Minibinder design against an Actinoplanes GNAT family acetyltransferase

A tyrosine on a β-strand marks this site on the Actinoplanes acetyltransferase, where a 92-residue minibinder was modelled. All structures and binding outcomes here were computed, and none was checked by experiment.

Target sequence: MDQGGVLHIAYRGSEAVGFTVVVGAELVYLAVDPHSWGSGVGSALLAHVDAEARVAGFSELELWVIAGNERAIAVYERAGWTRTSNVKNGERRLVRQLTDD

Starting binder: MKITFEDVKGKKYVVEVEKSDGFYRLTPIKNDDEEDSKKYFKEFIEFLAVAFKKKDDEDREKALKAFEQLEDEQLRKALISLLYLFNFADEN

A model of the two together, with the target as the first chain:
């Protein structure tokens, strides 16, 4: 069902350690608590986004990231996202292919 | 389960909450067609971000009151901590 968007909250114990916001086929926000950096929270959030998008029938996801933010881009690439040559307003478009056709 | 948020303008957001292993999934229940669903969701996200960022006591207090409706203590604490996580949200 197309619900316009979704907020996922990753938690450990009673605390939120990260979240994602997805609108349509675009990952709009990814945030991880700095104390949890390097603990796999970001990767778990991205895997969860992939799985939900596949179930919803999307063939591709996109995001826009500050073009010079190589740390964030590396995180996305390790999760299977591909950088494109498309840069707009200082942000680079990355895509995630979801079909295994 | 459902929770209701109300902003200072009186607009209400009814949000469906689903719990899975290590995650909560929040989707505002849409009232109209698909175009309004995306707008409604973006407005809900902006409400959360504005309430936290502006430190408007009324907006923050209303969000916290909506969270207090929840019997699940774990979910309530997670949602409260989420408001502070918006400070670490990059616009990537």
């Amino acid at each position: 069902m197309d619900q316009g968007g979704v907020l996922h909250i990753a938690y450990r114990g009673s605390e939120a350690v990260g979240f994602t916001v997805v609108v349509g086929a675009e990952l709009v926000y990814l945030a991880v608590d700095p104390h949890s950096w390097g603990s796999g929270v970001g990767s778990a959030l991205l895997a969860h986004v992939d799985a939900e998008a596949r179930v919803a029938g999307f063939s591709e996801l996109e995001l826009w990231v500050i073009a010079g933010n190589e740390r964030a881009i590396a995180v996305y690439e390790r999760a299977g996202w591909t950088r494109t040559s498309n840069v707009k307003n200082g942000e680079r478009r990355l895509v995630r292919q979801l079909t295994d056709d | 389960m459902k929770i209701t948020f109300e902003d200072v303008k009186g607009k209400k957001y009814v949000v469906e909450v689903e719990k899975s292993d290590g995650f909560y999934r929040l989707t505002p229940i849409k009232n109209d067609d698909e175009e309004d669903s995306k707008k409604y969701f973006k407005e809900f996200i902006e409400f959360l971000a504005v309430a936290f960022k502006k430190k408007d006591d009324e907006d923050r207090e209303k969000a916290l009151k909506a969270f207090e409706q929840l019997e699940d203590e774990q979910l309530r604490k997670a949602l409260i901590s989420l408001l502070y996580l918006f400070n670490f949200a990059d616009e990537n």

In the starting design, the binder's third strand paired with the target's backbone at Leu7, Ile9 and that tyrosine, Tyr11. The binder's first helix lay against target Val21 and Val23, and its third helix covered target Phe19. Each variant carried several binder mutations and was compared with the running best, initially the starting design.

Predicted affinity after K19W, F41I and S81I was greatly reduced, and no reliable complex emerged. Binder Phe41 had rested on target Gly5, Val6, Leu7, Val21 and Val23, and Ser81 had hydrogen-bonded to the target's Ala16 backbone. Isoleucine offers neither a broad ring nor a hydroxyl, so either loss may have mattered.

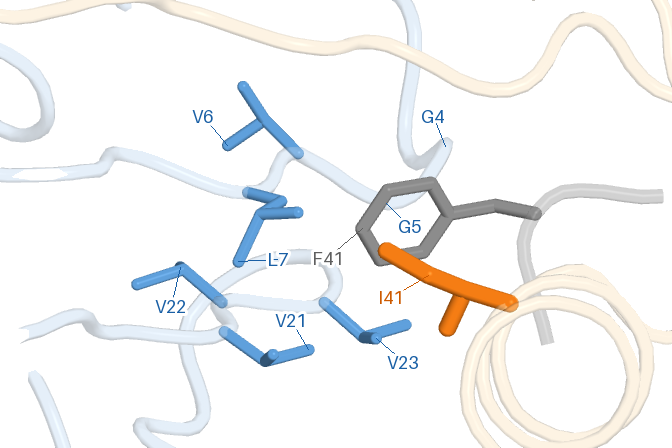
F41I near target Leu7, Val21 and Val23, with the old side chain gray, the new one orange and target residues blue. In every panel, a dashed line is a polar contact in that particular model; some don't hold up in repeat predictions, and the text doesn't count them.

The K19L, F23L, L79Q and S81G variant was predicted to associate far less readily than the running best, with no dependable placement. Binder Phe23 had nestled among target Ala10, Ala44, Leu45 and His48, a space leucine might underfill. The Ser81 hydroxyl was also removed, while binder Lys19 and Leu79 had only grazed the target.

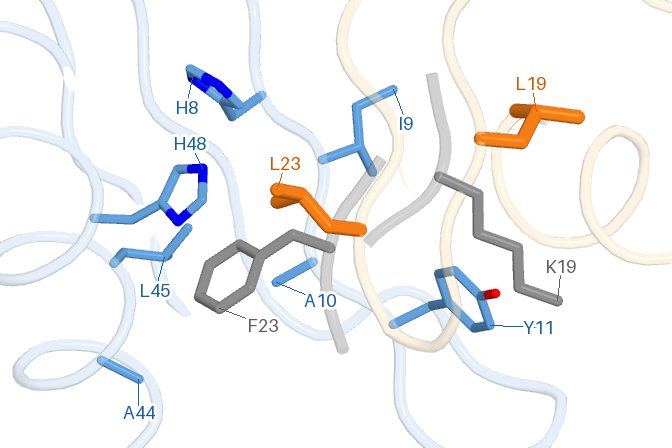
F23L and K19L with target Ala10, Tyr11, Ala44, Leu45 and His48.

When G22I, F23Y, T27S and L85R were introduced, the modelled complex was much weaker and its arrangement uncertain. Binder Gly22 had paired with the target's Tyr11 backbone, where a branched residue could strain the loop. Arginine also put a charge where binder Leu85 had covered target Val17, Gly18 and Phe19, though no single cause was isolated.

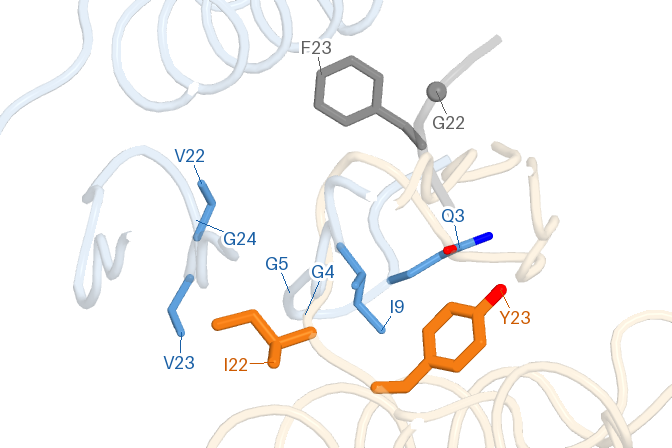
F23Y and G22I, laid onto the earlier design's pose, with target Gln3, Ile9 and Val23 among the residues drawn.

With Y24H, L26T, K38V and A78V introduced, predicted affinity fell sharply, again without a credible binding geometry. Binder Tyr24 and Leu26 had joined the target's sheet while covering its Tyr11, Leu7 and Ile9. Smaller, more polar side chains plausibly sealed this junction less well.

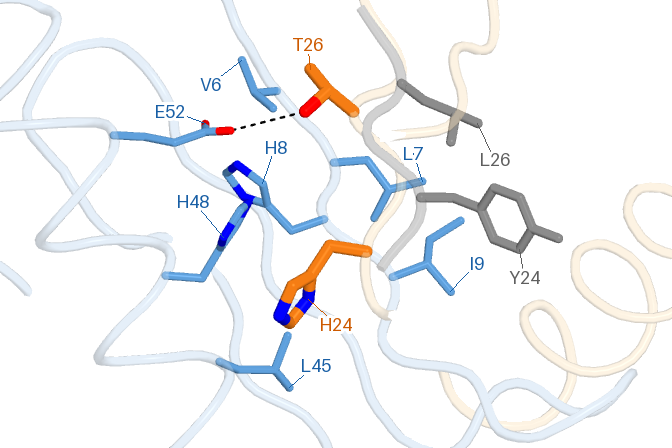
Y24H and L26T with target Val6, Leu7, His8 and Ile9.

For the S37K, K42R and K77N variant, predicted binding improved, and it became the running best. Binder Arg42 lay against target Val23, which lysine had only brushed. Binder Lys37 remained peripheral and Asn77 kept the contact with target Ser14. Such modest changes did not clearly explain the gain.

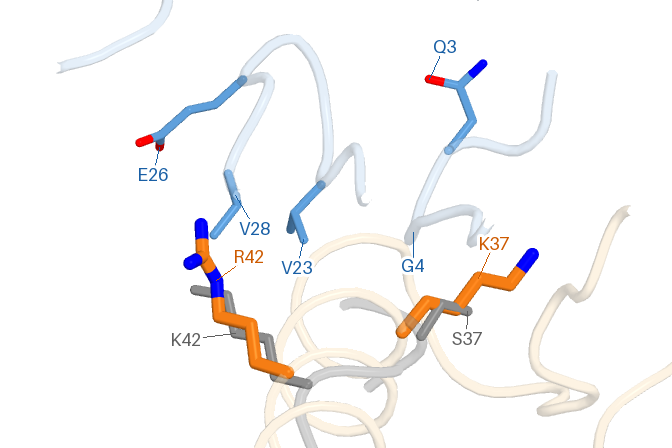
S37K and K42R with target Gln3, Gly4, Val23 and Glu26.

Modelled affinity after L82F and E91R improved, and both were carried forward. Binder Phe82 reached target Leu7 in addition to Ile9 and Phe19, suggesting a better-filled hydrophobic patch. Binder Glu91 had made no lasting contact, whereas arginine formed a salt bridge with target Glu26, lay against Val28, Tyr29 and Trp64, and hydrogen-bonded to the Trp64 backbone. Either mutation could have contributed.

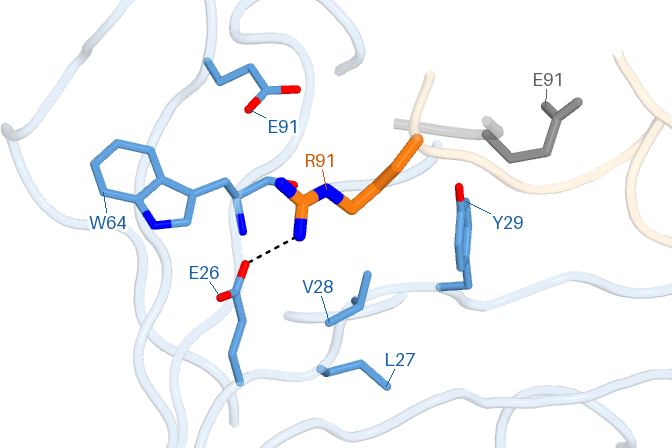
E91R with target Glu26, Val28, Tyr29 and Trp64, the old binder laid onto the new pose.

The K37E, F88G and D90H variant was expected to associate less readily than the running best. Binder Glu37 gained a hydrogen bond to the target's Gly4 backbone, but Gly88 gave up target Pro34 and His90 lost the backbone pairing with target Leu30. A salt bridge between binder Arg42 and target Glu26 also disappeared.

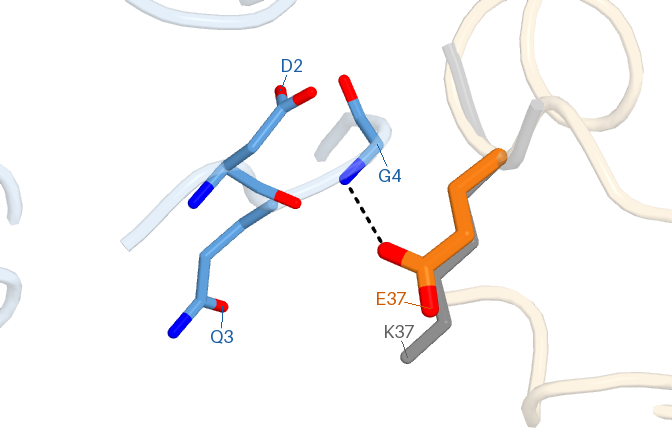
K37E with target Asp2, Gln3 and Gly4.

When T27S, A49E, F88G and D90K were introduced, the predicted complex was about as tight, and the running best stayed. Contacts with target Pro34 and Leu30 were lost again, and binder Ser27 left target Val6. However, binder Glu49 hydrogen-bonded to target Tyr29, which alanine had scarcely reached, and binder Lys53 settled against that ring, perhaps offsetting the losses.

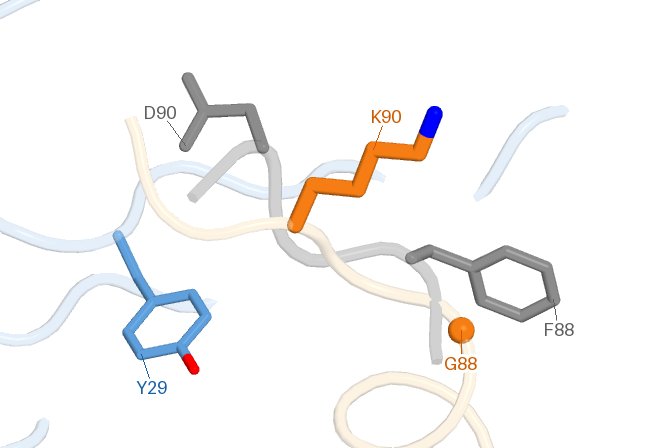
D90K and F88G with target Tyr29, the old binder laid onto the new pose.

With R25S and F82I introduced, computed affinity fell. Binder Arg25 had stretched across target Val6 and His8 to a salt bridge with Glu52, whereas serine only hydrogen-bonded to His8. Binder Ile82 no longer reached target Leu7. Both replacements were apparently too short to keep those contacts.

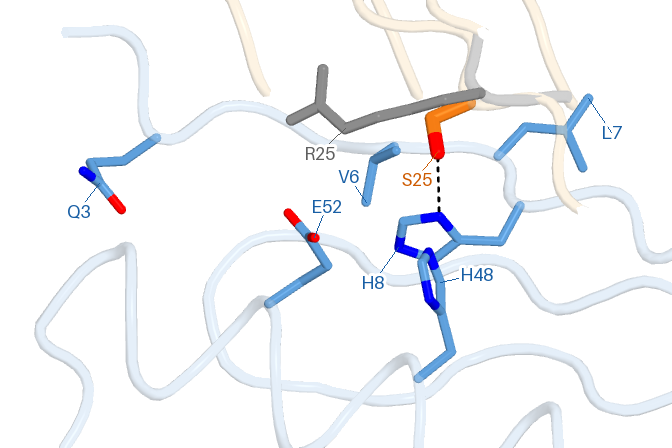
R25S with target Gln3, Val6, His8 and Glu52.

For the S20P and A89Q variant, predicted binding deteriorated. Binder Gln89 touched target Ala31 in place of Tyr29, and binder Arg91 lost target Trp64, hinting that the larger residue displaced the tail. Binder Ser20 had hardly met the target, although proline could have disturbed its strand.

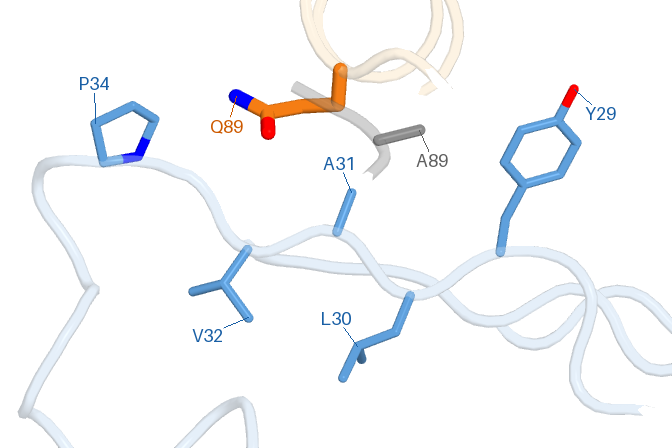
A89Q with target Tyr29, Leu30, Ala31 and Pro34.

Predicted affinity after S20I and L26F was reduced. Binder Phe26 kept the backbone pairing with target Leu7 and added contact with Ile9, while Ile20 only skimmed target His48. Those contacts did not explain the decline, but the binder's tail lost hydrogen bonds to target Leu30 and Trp64.

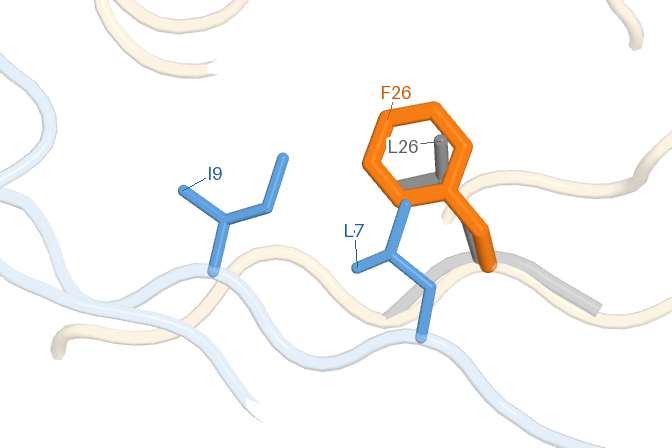
L26F with target Leu7 and Ile9.

The N77R and S81P variant was modelled as associating less readily. Binder Pro81 could not replace serine's hydrogen bond to target Ala16, and Arg77 drew away from target Ser14. Binder Gln74 and Ala78 also lost hydrogen bonds to target Gly13 and Ser14, consistent with proline distorting the helix.

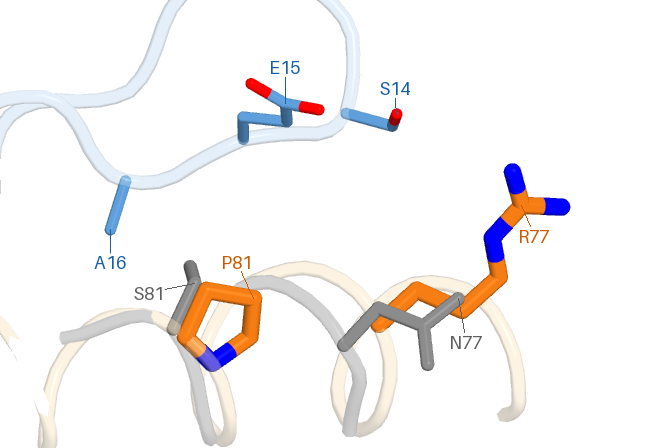
S81P and N77R with target Ser14, Glu15 and Ala16.

When T27W and K37H were introduced, the computed complex was weaker. Binder Trp27 touched target Gln3 instead of Val6, while His37 met Gln3 as lysine had. Binder Arg91 lost target Val28 and Trp64, a distant effect that the local contacts did not account for.

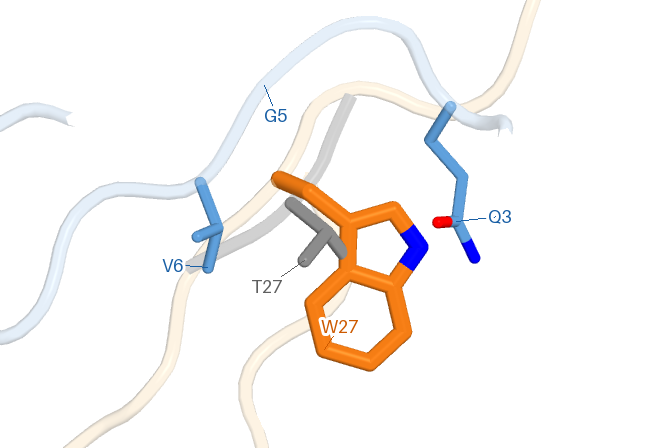
T27W with target Gln3, Gly5 and Val6.

With P28L, K38Q, A49E and D90H introduced, predicted affinity rose, giving a new running best. Binder Gln38 kept lysine's contacts with target Gly4, Val23 and Gly24, and Leu28 stayed marginal. Binder His90 gave up target Leu30, but Glu49 again hydrogen-bonded to target Tyr29 with binder Lys53 alongside. A carboxylate suits a tyrosine hydroxyl, though A49E was never tested alone.

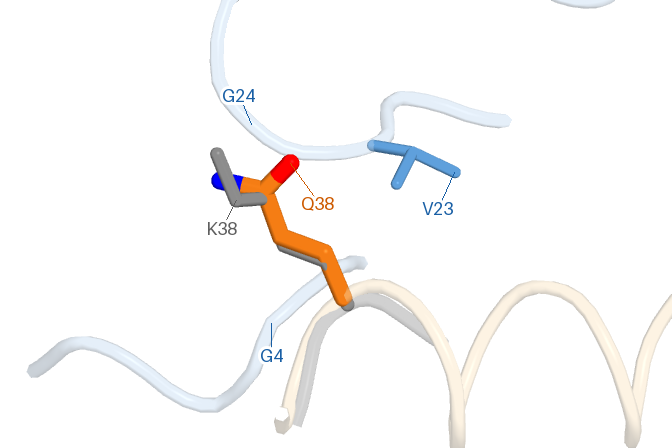
K38Q with target Gly4, Val23 and Gly24.

For the K19R, Y24K, Q74I and R91W variant, binding was predicted to deteriorate. Binder Lys24 preserved tyrosine's contacts, but neighbouring Gly22 lost its pairing with target Tyr11. Binder Ile74 lacked glutamine's hydrogen bond to target Gly13, and Trp91 left target Val28 and Tyr29 for Asn69, so the damage may have been spread across the interface.

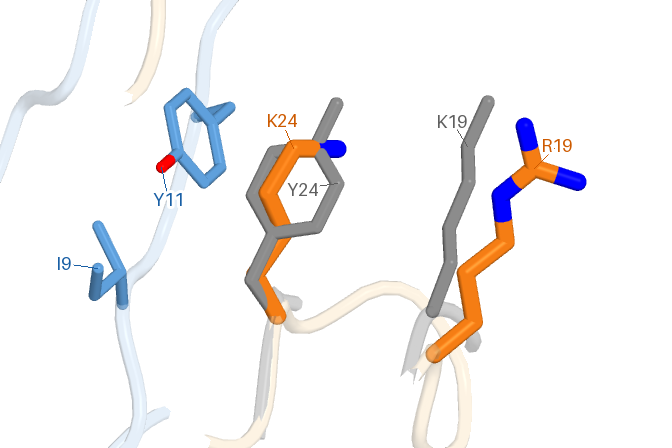
Y24K and K19R with target Ile9 and Tyr11.

Computed affinity after F41Y, E49L, N77D and F86Y was greatly reduced. Binder Tyr41 hydrogen-bonded to the target's Leu7 backbone but lost Gly4, Val6 and Val23, while Asp77 touched target Ser14. Binder Leu49, Lys53, Tyr86 and Ala89 all lost hold of target Tyr29. The added hydroxyls may have suited these nonpolar surfaces poorly, and leucine could not replace glutamate's hydrogen bond.

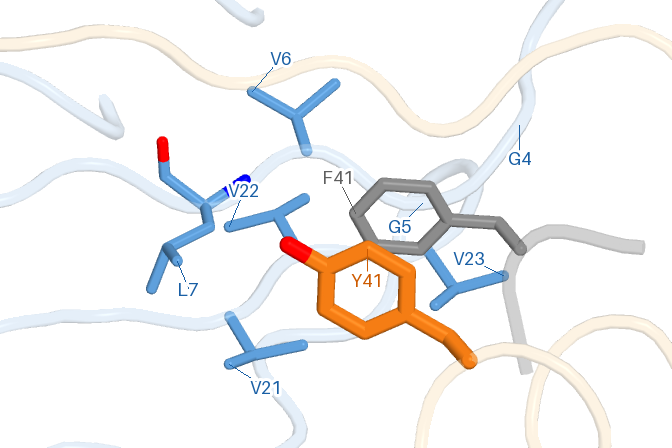
F41Y with target Gly4, Gly5, Val6, Leu7 and Val23.

The best design overall therefore combined P28L, S37K, K38Q, K42R, A49E, K77N, L82F, D90H and E91R. It had a confidently modelled interface and was predicted to bind far better than the starting design.

Final binder: MKITFEDVKGKKYVVEVEKSDGFYRLTLIKNDDEEDKQKYFREFIEFLEVAFKKKDDEDREKALKAFEQLEDEQLRNALISFLYLFNFAHRN

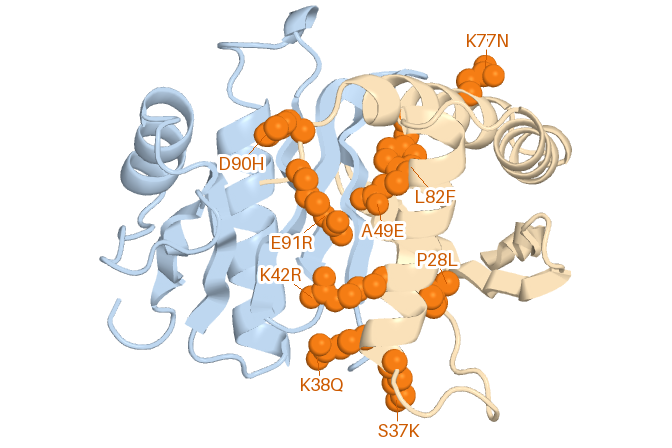
The final complex, with the target pale blue, the binder pale orange and side chains that differ from the start as orange spheres.

Although no mutation was tested singly, the predictions favored a binder that extends the target's sheet through Gly22, Tyr24 and Leu26, with Phe23 against the target's helix and a long, positive Arg25 reaching target Glu52. They favored nonpolar bulk on the binder's helices: Phe41 over target Val6 and Val23, and Phe82, Leu85 and Phe86 around target Phe19. The target's Gly13 to Ala16 stretch suited hydrogen-bond donors at binder Gln74 and Ser81. Target Tyr29 was best surrounded by an acceptor at binder position 49, together with Lys53, Phe86, a small Ala89 and Arg91, whose contacts with Val28 and Tyr29 outlasted its salt bridge.

The predictions disfavored variants that shrank these anchors, added hydroxyls to the contacting phenylalanines, put a charge at binder position 85, replaced the binder's Ser81, or lost their grip on target Tyr29.